Q: A methionine on a helix stands out at this site on the ADF-H domain of Aedes aegypti twinfilin. How does a nanobody meet it?

The target sequence is: QTGIKANAELLKFFGKCKDGKTRVLKVSIENEELALVDHKAVKKDWEKDYDALVKPLVEDDVPCYILYRLDYKIPTGYAWLLLSWVPEAATVRQKMLYASTKATLKLEFGSSNIKEEINATTKEETTLKGYQKHKI

The starting nanobody is: QVQLQESGGGLVQAGGSLRLSCAASGSGITILVAGWYRQAPGKEREFVAAIDEGGRTIYRDSVKGRFTISRDNAKNTVYLQMNSLKPEDTAVYYCAADIRVGGSSPEYWGQGTQVTVSS

Co-folded model of the target and the binder:
């Protein structure tokens, strides 16, 4: 546990991104805060959007969290996938930081909205094919 | 002149155990986060385990339940207890740590210790 929490911009966007128009957001830990780095709108259904929208957000050797909206609904809105990208080449500090901050991210976003979770250490695990292998 | 030095490697039969130590030397230093990586011949270096200042730990999935990382802050030493060793665990094991020295906390690496697990 690091005491790292979402900054004000990210907290505001957590509310806004559940409006049905946001497909994906990228969150990183910057200056000891969870920060919004980027987001993309819905274009097609969630499977067709996946590789096109997630691939540009995942940078080599740079950890991040990806919150990806699945198309099915739950009582609190849409279901979301949390993809934790922490590559093998990440430093010990980065690995510990992202592992210990994930629970705070889930709580602040809304744990009930996150229905699926993937911990990815290779680029293949960040693809739709990787998601499909994770399911089985 | 901060240095990390691994020790405790060697040859062991499958199913056996080894305990690796990583000692930090230097005056006025504090180990913050620390961890172990390993590299087998012809393969990329891979993460094994890490521990933070508060004692929280994370592990590579393939070693969970078999390896335990721990620390002794009084001795500025980090340990990796390796149980139920498999031939696949054969590698040079490297210690890495963020060490506070004055106003900065750079990352340091040890030179590695060989672990060989025979079948």
């Amino acid at each position: 546990q690091t005491g790292i929490k979402a900054n004000a911009e990210l907290l505001k966007f957590f509310g806004k991104c559940k409006d049905g128009k946001t497909r994906v957001l990228k969150v990183s830990i910057e200056n000891e805060e969870l920060a919004l780095v980027d987001h993309k709108a819905v274009k097609k259904d969630w499977e067709k959007d996946y590789d096109a929208l997630v691939k540009p957000l995942v940078e080599d050797d740079v950890p991040c969290y990806i919150l990806y909206r699945l198309d099915y609904k739950i009582p609190t809105g849409y279901a979301w996938l949390l993809l934790s990208w922490v590559p093998e080449a990440a430093t010990v500090r980065q690995k510990m930081l992202y592992a210990s901050t994930k629970a705070t991210l889930k709580l602040e976003f809304g744990s009930s909205n996150i229905k699926e979770e993937i911990n990815a250490t290779t680029k293949e695990e960040t693809t739709l094919k990787g998601y499909q292998k994770h399911k089985i | 002149q901060v240095q990390l030095q691994e020790s405790g490697g060697g040859l062991v039969q499958a199913g056996g155990s080894l305990r690796l130590s990583c000692a930090a030397s230097g005056s006025g230093i504090t180990i913050l986060v620390a961890g172990w990586y390993r590299q087998a011949p012809g393969k990329e270096r891979e993460f094994v385990a890490a521990i933070d200042e508060g004692g929280r730990t994370i592990y590579r999935d393939s070693v969970k339940g078999r390896f335990t990382i721990s620390r002794d802050n009084a001795k500025n030493t980090v340990y990796l207890q390796m149980n139920s060793l498999k031939p696949e665990d054969t590698a040079v094991y490297y210690c890495a740590a963020d060490i506070r020295v004055g106003g900065s906390s750079p990352e340091y690496w040890g030179q590695g210790t060989q672990v060989t697990v025979s079948s």

A: All structures and outcomes here come from computation, not experiment. Numbering is sequential along each chain, with no antibody scheme. The methionine, Met96, shares its helix with Val92, Arg93, Lys95, Ala99 and Ser100, beside a loop carrying Glu88, Ala90 and Thr91. The binder's Asp52 and Ile58 lie against Met96, Val33 covers Val92 and Arg93, and framework residues Tyr37, Phe47 and Arg60 reach the loop.

Q: Each round modifies the best design so far, the parent. What comes of tyrosine in place of Gly35 in CDR1, with aspartate in place of Arg56 in CDR2?

A: The pair is predicted to impair binding severely. Gly35 grazes the target's Val92 and Arg56 hydrogen-bonds to its Gln1 backbone, but the variant has no reliable placement. Neither mutation can be blamed alone.

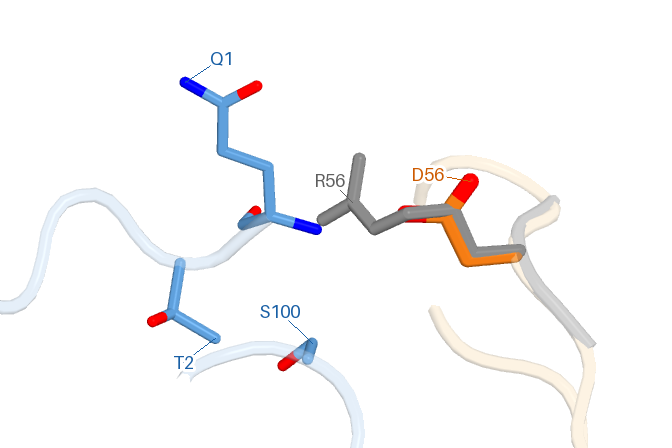
Aspartate in place of Arg56, overlaid on the parent's pose near target Gln1, Thr2 and Ser100, with the old side chain gray, the new orange and the target's residues blue. Here and below, any dashes link polar atoms that lie close in one sampled model; only those that persist from model to model count as bonds in the text.

Q: And tyrosine in place of Val33 with leucine in place of Gly35, both in CDR1?

A: This is a far poorer predicted binder, with no convincing bound arrangement. Both original residues sit by the target's Val92, so the added bulk may crowd it.

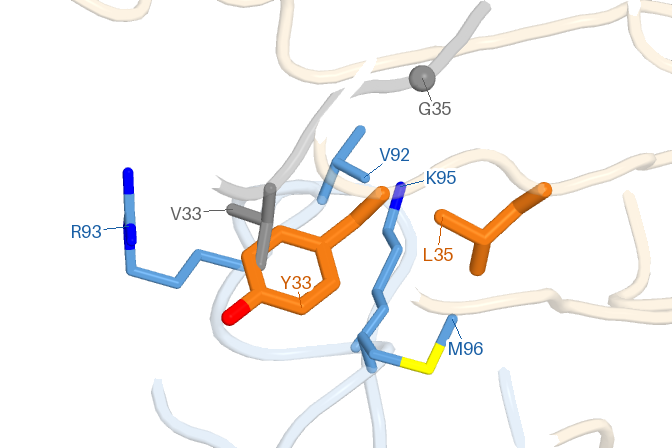
Tyrosine in place of Val33 and leucine in place of Gly35, near target Val92, Arg93, Lys95 and Met96.

Q: What about glycine in place of Ala34 in CDR1, with tyrosine in place of Arg56?

A: It outperforms the start in silico and becomes the parent. Position 34 only brushes the target's Val92 either way, while position 56 trades the Gln1 hydrogen bond for packing against Met96 and Ser100. Aromatic rings suit methionine, though this round cannot separate the two mutations.

Elsewhere, the binder's Asp98 gains a salt bridge to Arg93, and Glu107 a hydrogen bond to the Val92 backbone. Its Tyr37 leaves Val92 and hydrogen-bonds to Lys95.

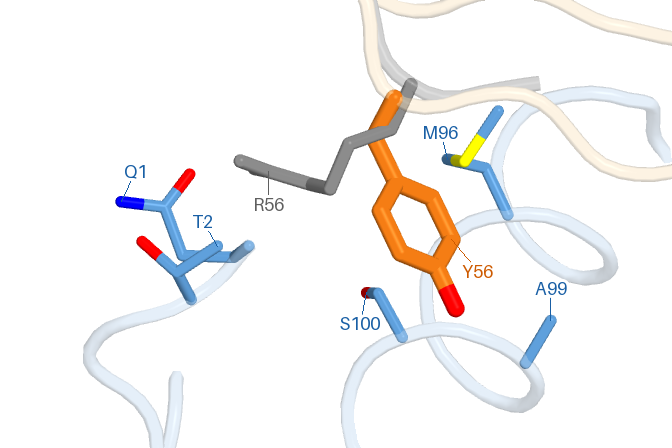
Tyrosine in place of Arg56, near target Gln1, Thr2, Met96, Ala99 and Ser100.

Q: How does isoleucine in place of Val33 fare?

A: Predicted binding is essentially unchanged, so valine stays. Isoleucine keeps valine's current contacts with the target's Val92 and Met96 and adds Arg93. The binder's Tyr56 gains contact with Ala99, but Ile58 loses it, and the bond from Tyr37 to Lys95 disappears. Gains and losses may cancel.

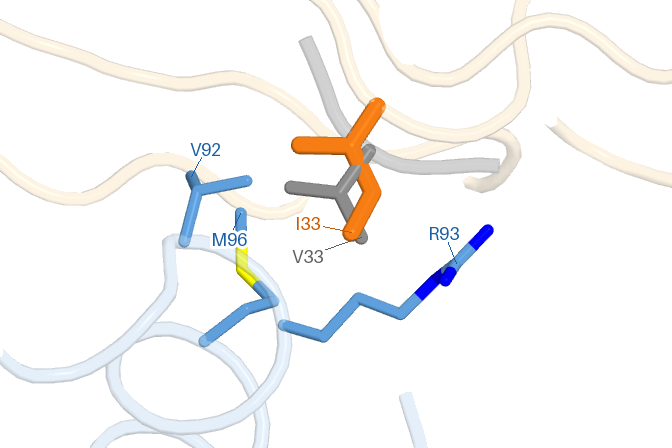
Isoleucine in place of Val33, near target Val92, Arg93 and Met96.

Q: And asparagine in place of Asp52, in CDR2?

A: That is predicted to improve binding, and it carries forward. Both residues rest against the target's Met96, so the contacts alone don't explain it. Plausibly, a neutral amide costs less to bury beside a hydrophobic side chain than a charged carboxylate does.

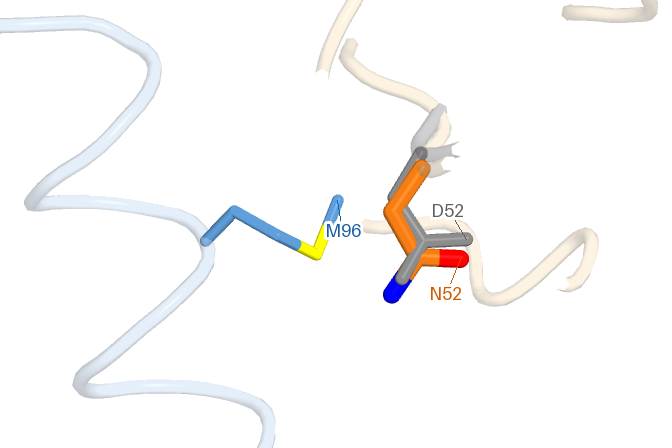
Asparagine in place of Asp52, beside target Met96.

Q: What does histidine in place of Tyr56 do?

A: It is expected to make a much weaker binder. Tyrosine lies against the target's Met96 and Ser100, whereas the histidine variant cannot be placed with confidence. A smaller, more polar ring apparently cannot stand in.

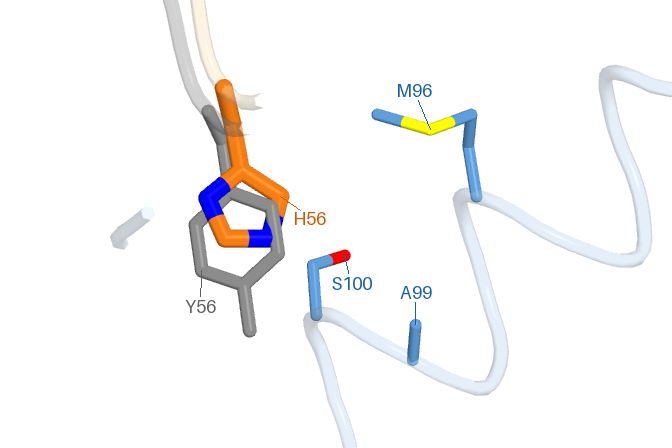
Histidine in place of Tyr56, near target Met96, Ala99 and Ser100.

Q: How about isoleucine in place of Asn52?

A: The mutation is predicted to diminish binding sharply. Asparagine contacts the target's Met96, but isoleucine yields no dependable complex. Although hydrophobic groups generally suit methionine, this branched shape may not fit.

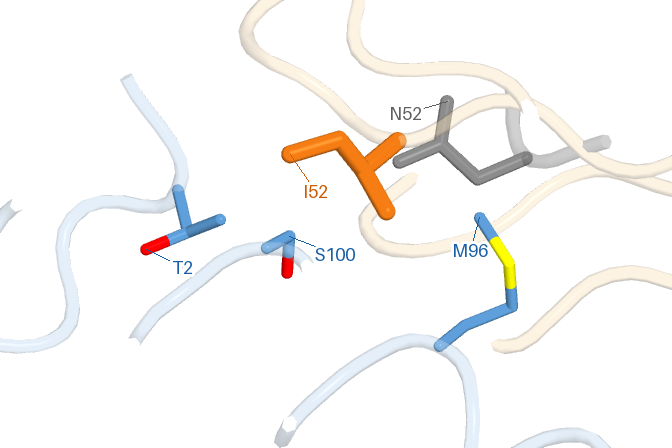
Isoleucine in place of Asn52, near target Thr2, Met96 and Ser100.

Q: And arginine in place of Tyr56, with phenylalanine in place of Asp98 in CDR3?

A: The variant greatly underperforms the parent in silico, and its placement is uncertain. It removes both the ring against the target's Met96 and the charge paired with Arg93. Either loss could matter.

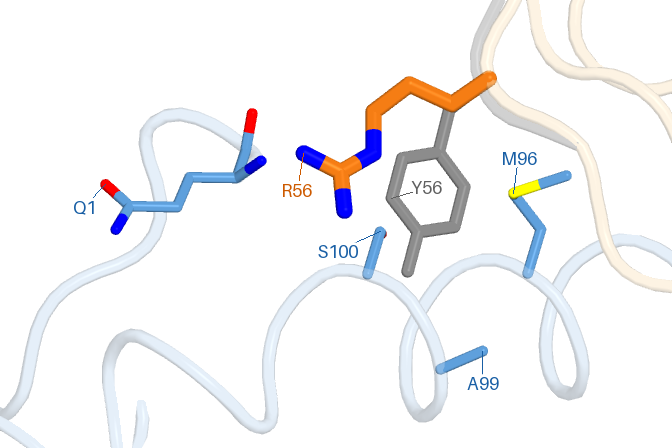
Arginine in place of Tyr56, overlaid on the parent's pose near target Gln1, Met96, Ala99 and Ser100.

Q: What happens with glutamine in place of Tyr56?

A: A far poorer predicted binder results. Glutamine only skims the target's Met96 and Ser100, suggesting that a flexible polar chain cannot replace tyrosine's broad face. The binder's Tyr37 also shifts its hydrogen bond from Lys95 to the Ala90 backbone.

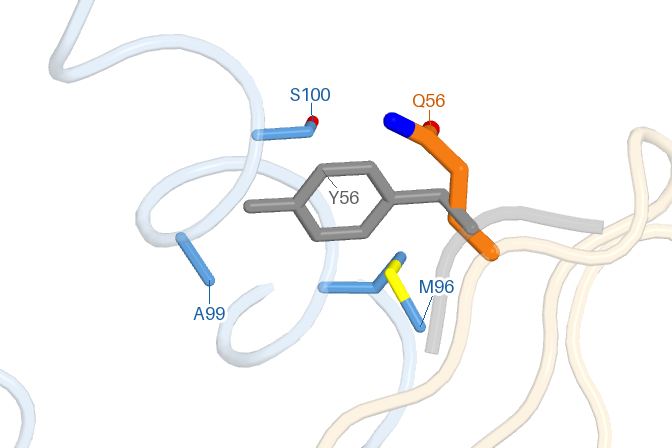
Glutamine in place of Tyr56, near target Met96, Ala99 and Ser100.

Q: And valine in place of Tyr56, with methionine in place of the binder's Ala96 in CDR3?

A: Together they are predicted to impair binding greatly. The short valine reaches the target's Met96 but not Ser100. The new methionine presses against Val92, which alanine hardly meets, yet the binder's Tyr37, Ile58 and Glu107 lose their respective links to Lys95, Ala99 and Thr91. Each mutation's share is unclear.

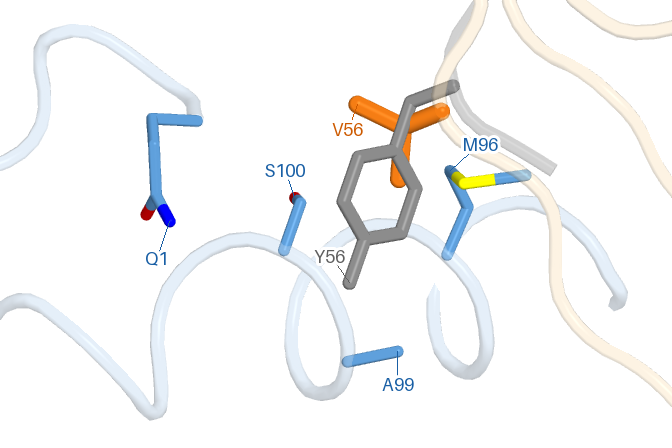
Valine in place of Tyr56, near target Gln1, Met96, Ala99 and Ser100.

Q: What about alanine in place of Pro106, in CDR3?

A: This is expected to be a stronger binder, and it becomes the parent. Neither residue touches the target consistently, so contacts offer no explanation. Releasing proline's backbone constraint might help the loop settle.

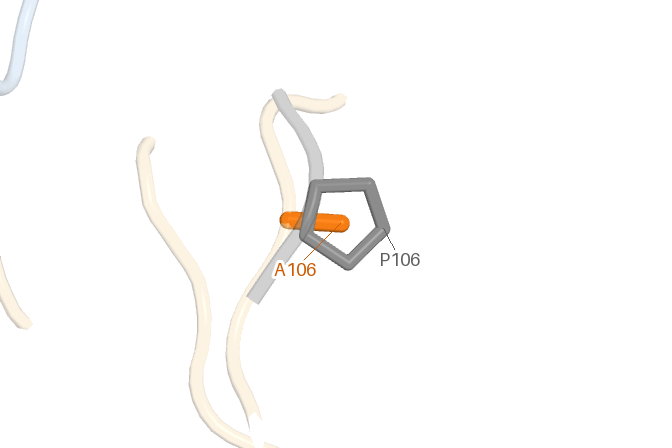
Alanine in place of Pro106, with no target residue near enough to draw.

Q: How does aspartate in place of Asn52 fare in this parent?

A: The reversal underperforms in silico. Contact with the target's Met96 persists, which again suggests that the charge is unwelcome here.

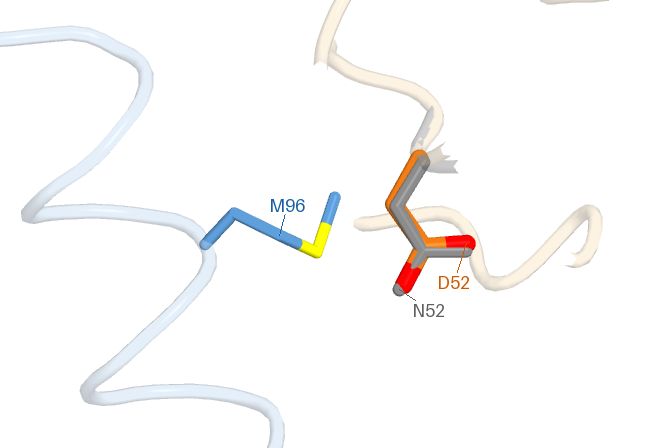
Aspartate in place of Asn52, beside target Met96.

Q: And tyrosine in place of Glu107, in CDR3?

A: It is predicted to diminish binding steeply. Glutamate lies against the target's Thr91 and hydrogen-bonds to the Val92 backbone. Tyrosine gives up both for packing against Val92, and the binder's Ile58 loses Ala99. Packing seems a poor substitute for that polar link.

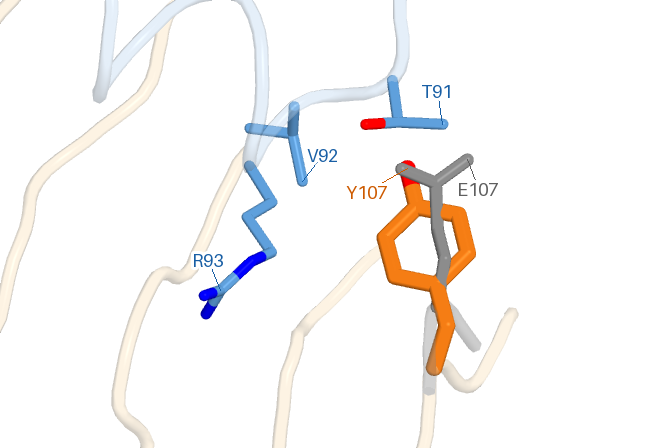
Tyrosine in place of Glu107, near target Thr91, Val92 and Arg93.

Q: What does proline in place of Ile51 do, in CDR2?

A: It gives a much poorer predicted binder, without a trustworthy pose. Isoleucine scarcely contacts the target's Met96, so the cause may be structural: proline lacks a backbone NH and could distort the strand leading to Asn52.

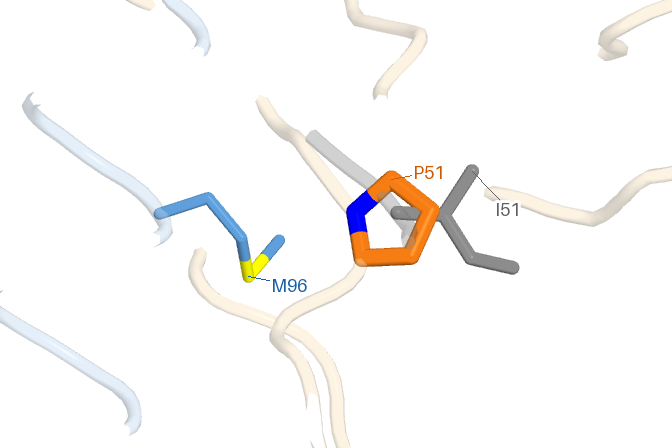
Proline in place of Ile51, overlaid on the parent's pose near target Met96.

Q: And glutamine in place of Glu107?

A: Predicted binding stays about level, and the parent is kept. Glutamine preserves the contact with the target's Thr91 and the bond to the Val92 backbone, so charge here seems dispensable. It adds packing against Val92, while the binder's Asp98 loses its salt bridge to Arg93.

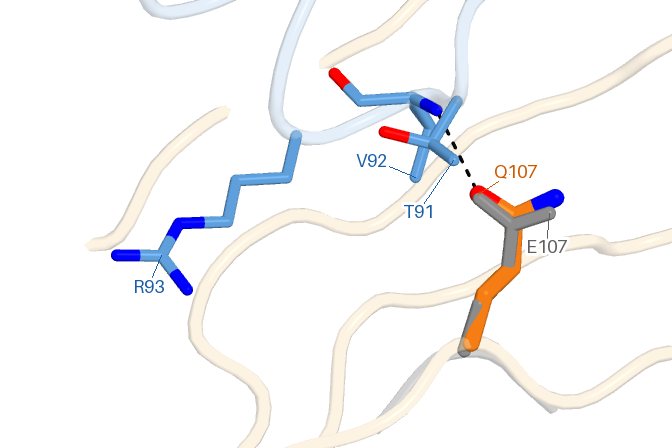
Glutamine in place of Glu107, near target Thr91, Val92 and Arg93.

Q: Which design comes out best overall?

A: The one carrying Gly34, Asn52, Tyr56 and Ala106. It is a far better predicted binder than the start, with a confidently modelled interface.

Its sequence is: QVQLQESGGGLVQAGGSLRLSCAASGSGITILVGGWYRQAPGKEREFVAAINEGGYTIYRDSVKGRFTISRDNAKNTVYLQMNSLKPEDTAVYYCAADIRVGGSSAEYWGQGTQVTVSS

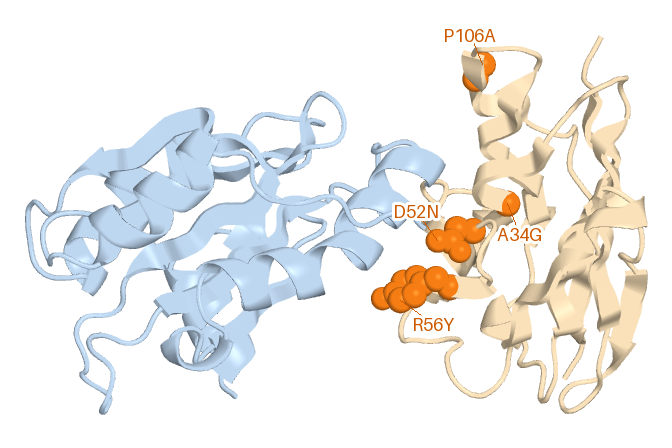
The final complex, with the target pale blue, the binder pale orange and the side chains that differ from the start as orange spheres.

Q: What does this target want from a binder?

A: The predictions favor surrounding its Met96 with uncharged side chains: valine or isoleucine at binder position 33, asparagine at 52, tyrosine at 56 and isoleucine at 58. Around that core, the binder's Tyr37 hydrogen-bonds to Lys95, the Phe47 backbone bonds to Glu88, and Asp98 pairs with Arg93, though none of these is varied alone. Glutamate or glutamine at 107 serves the target's Val92 backbone, and alanine is preferred to proline at 106.

They disfavor replacing Tyr56, aspartate or isoleucine at 52, tyrosine at 107 and proline at 51. Bulk at 35 also looks risky, although it appears only alongside other mutations.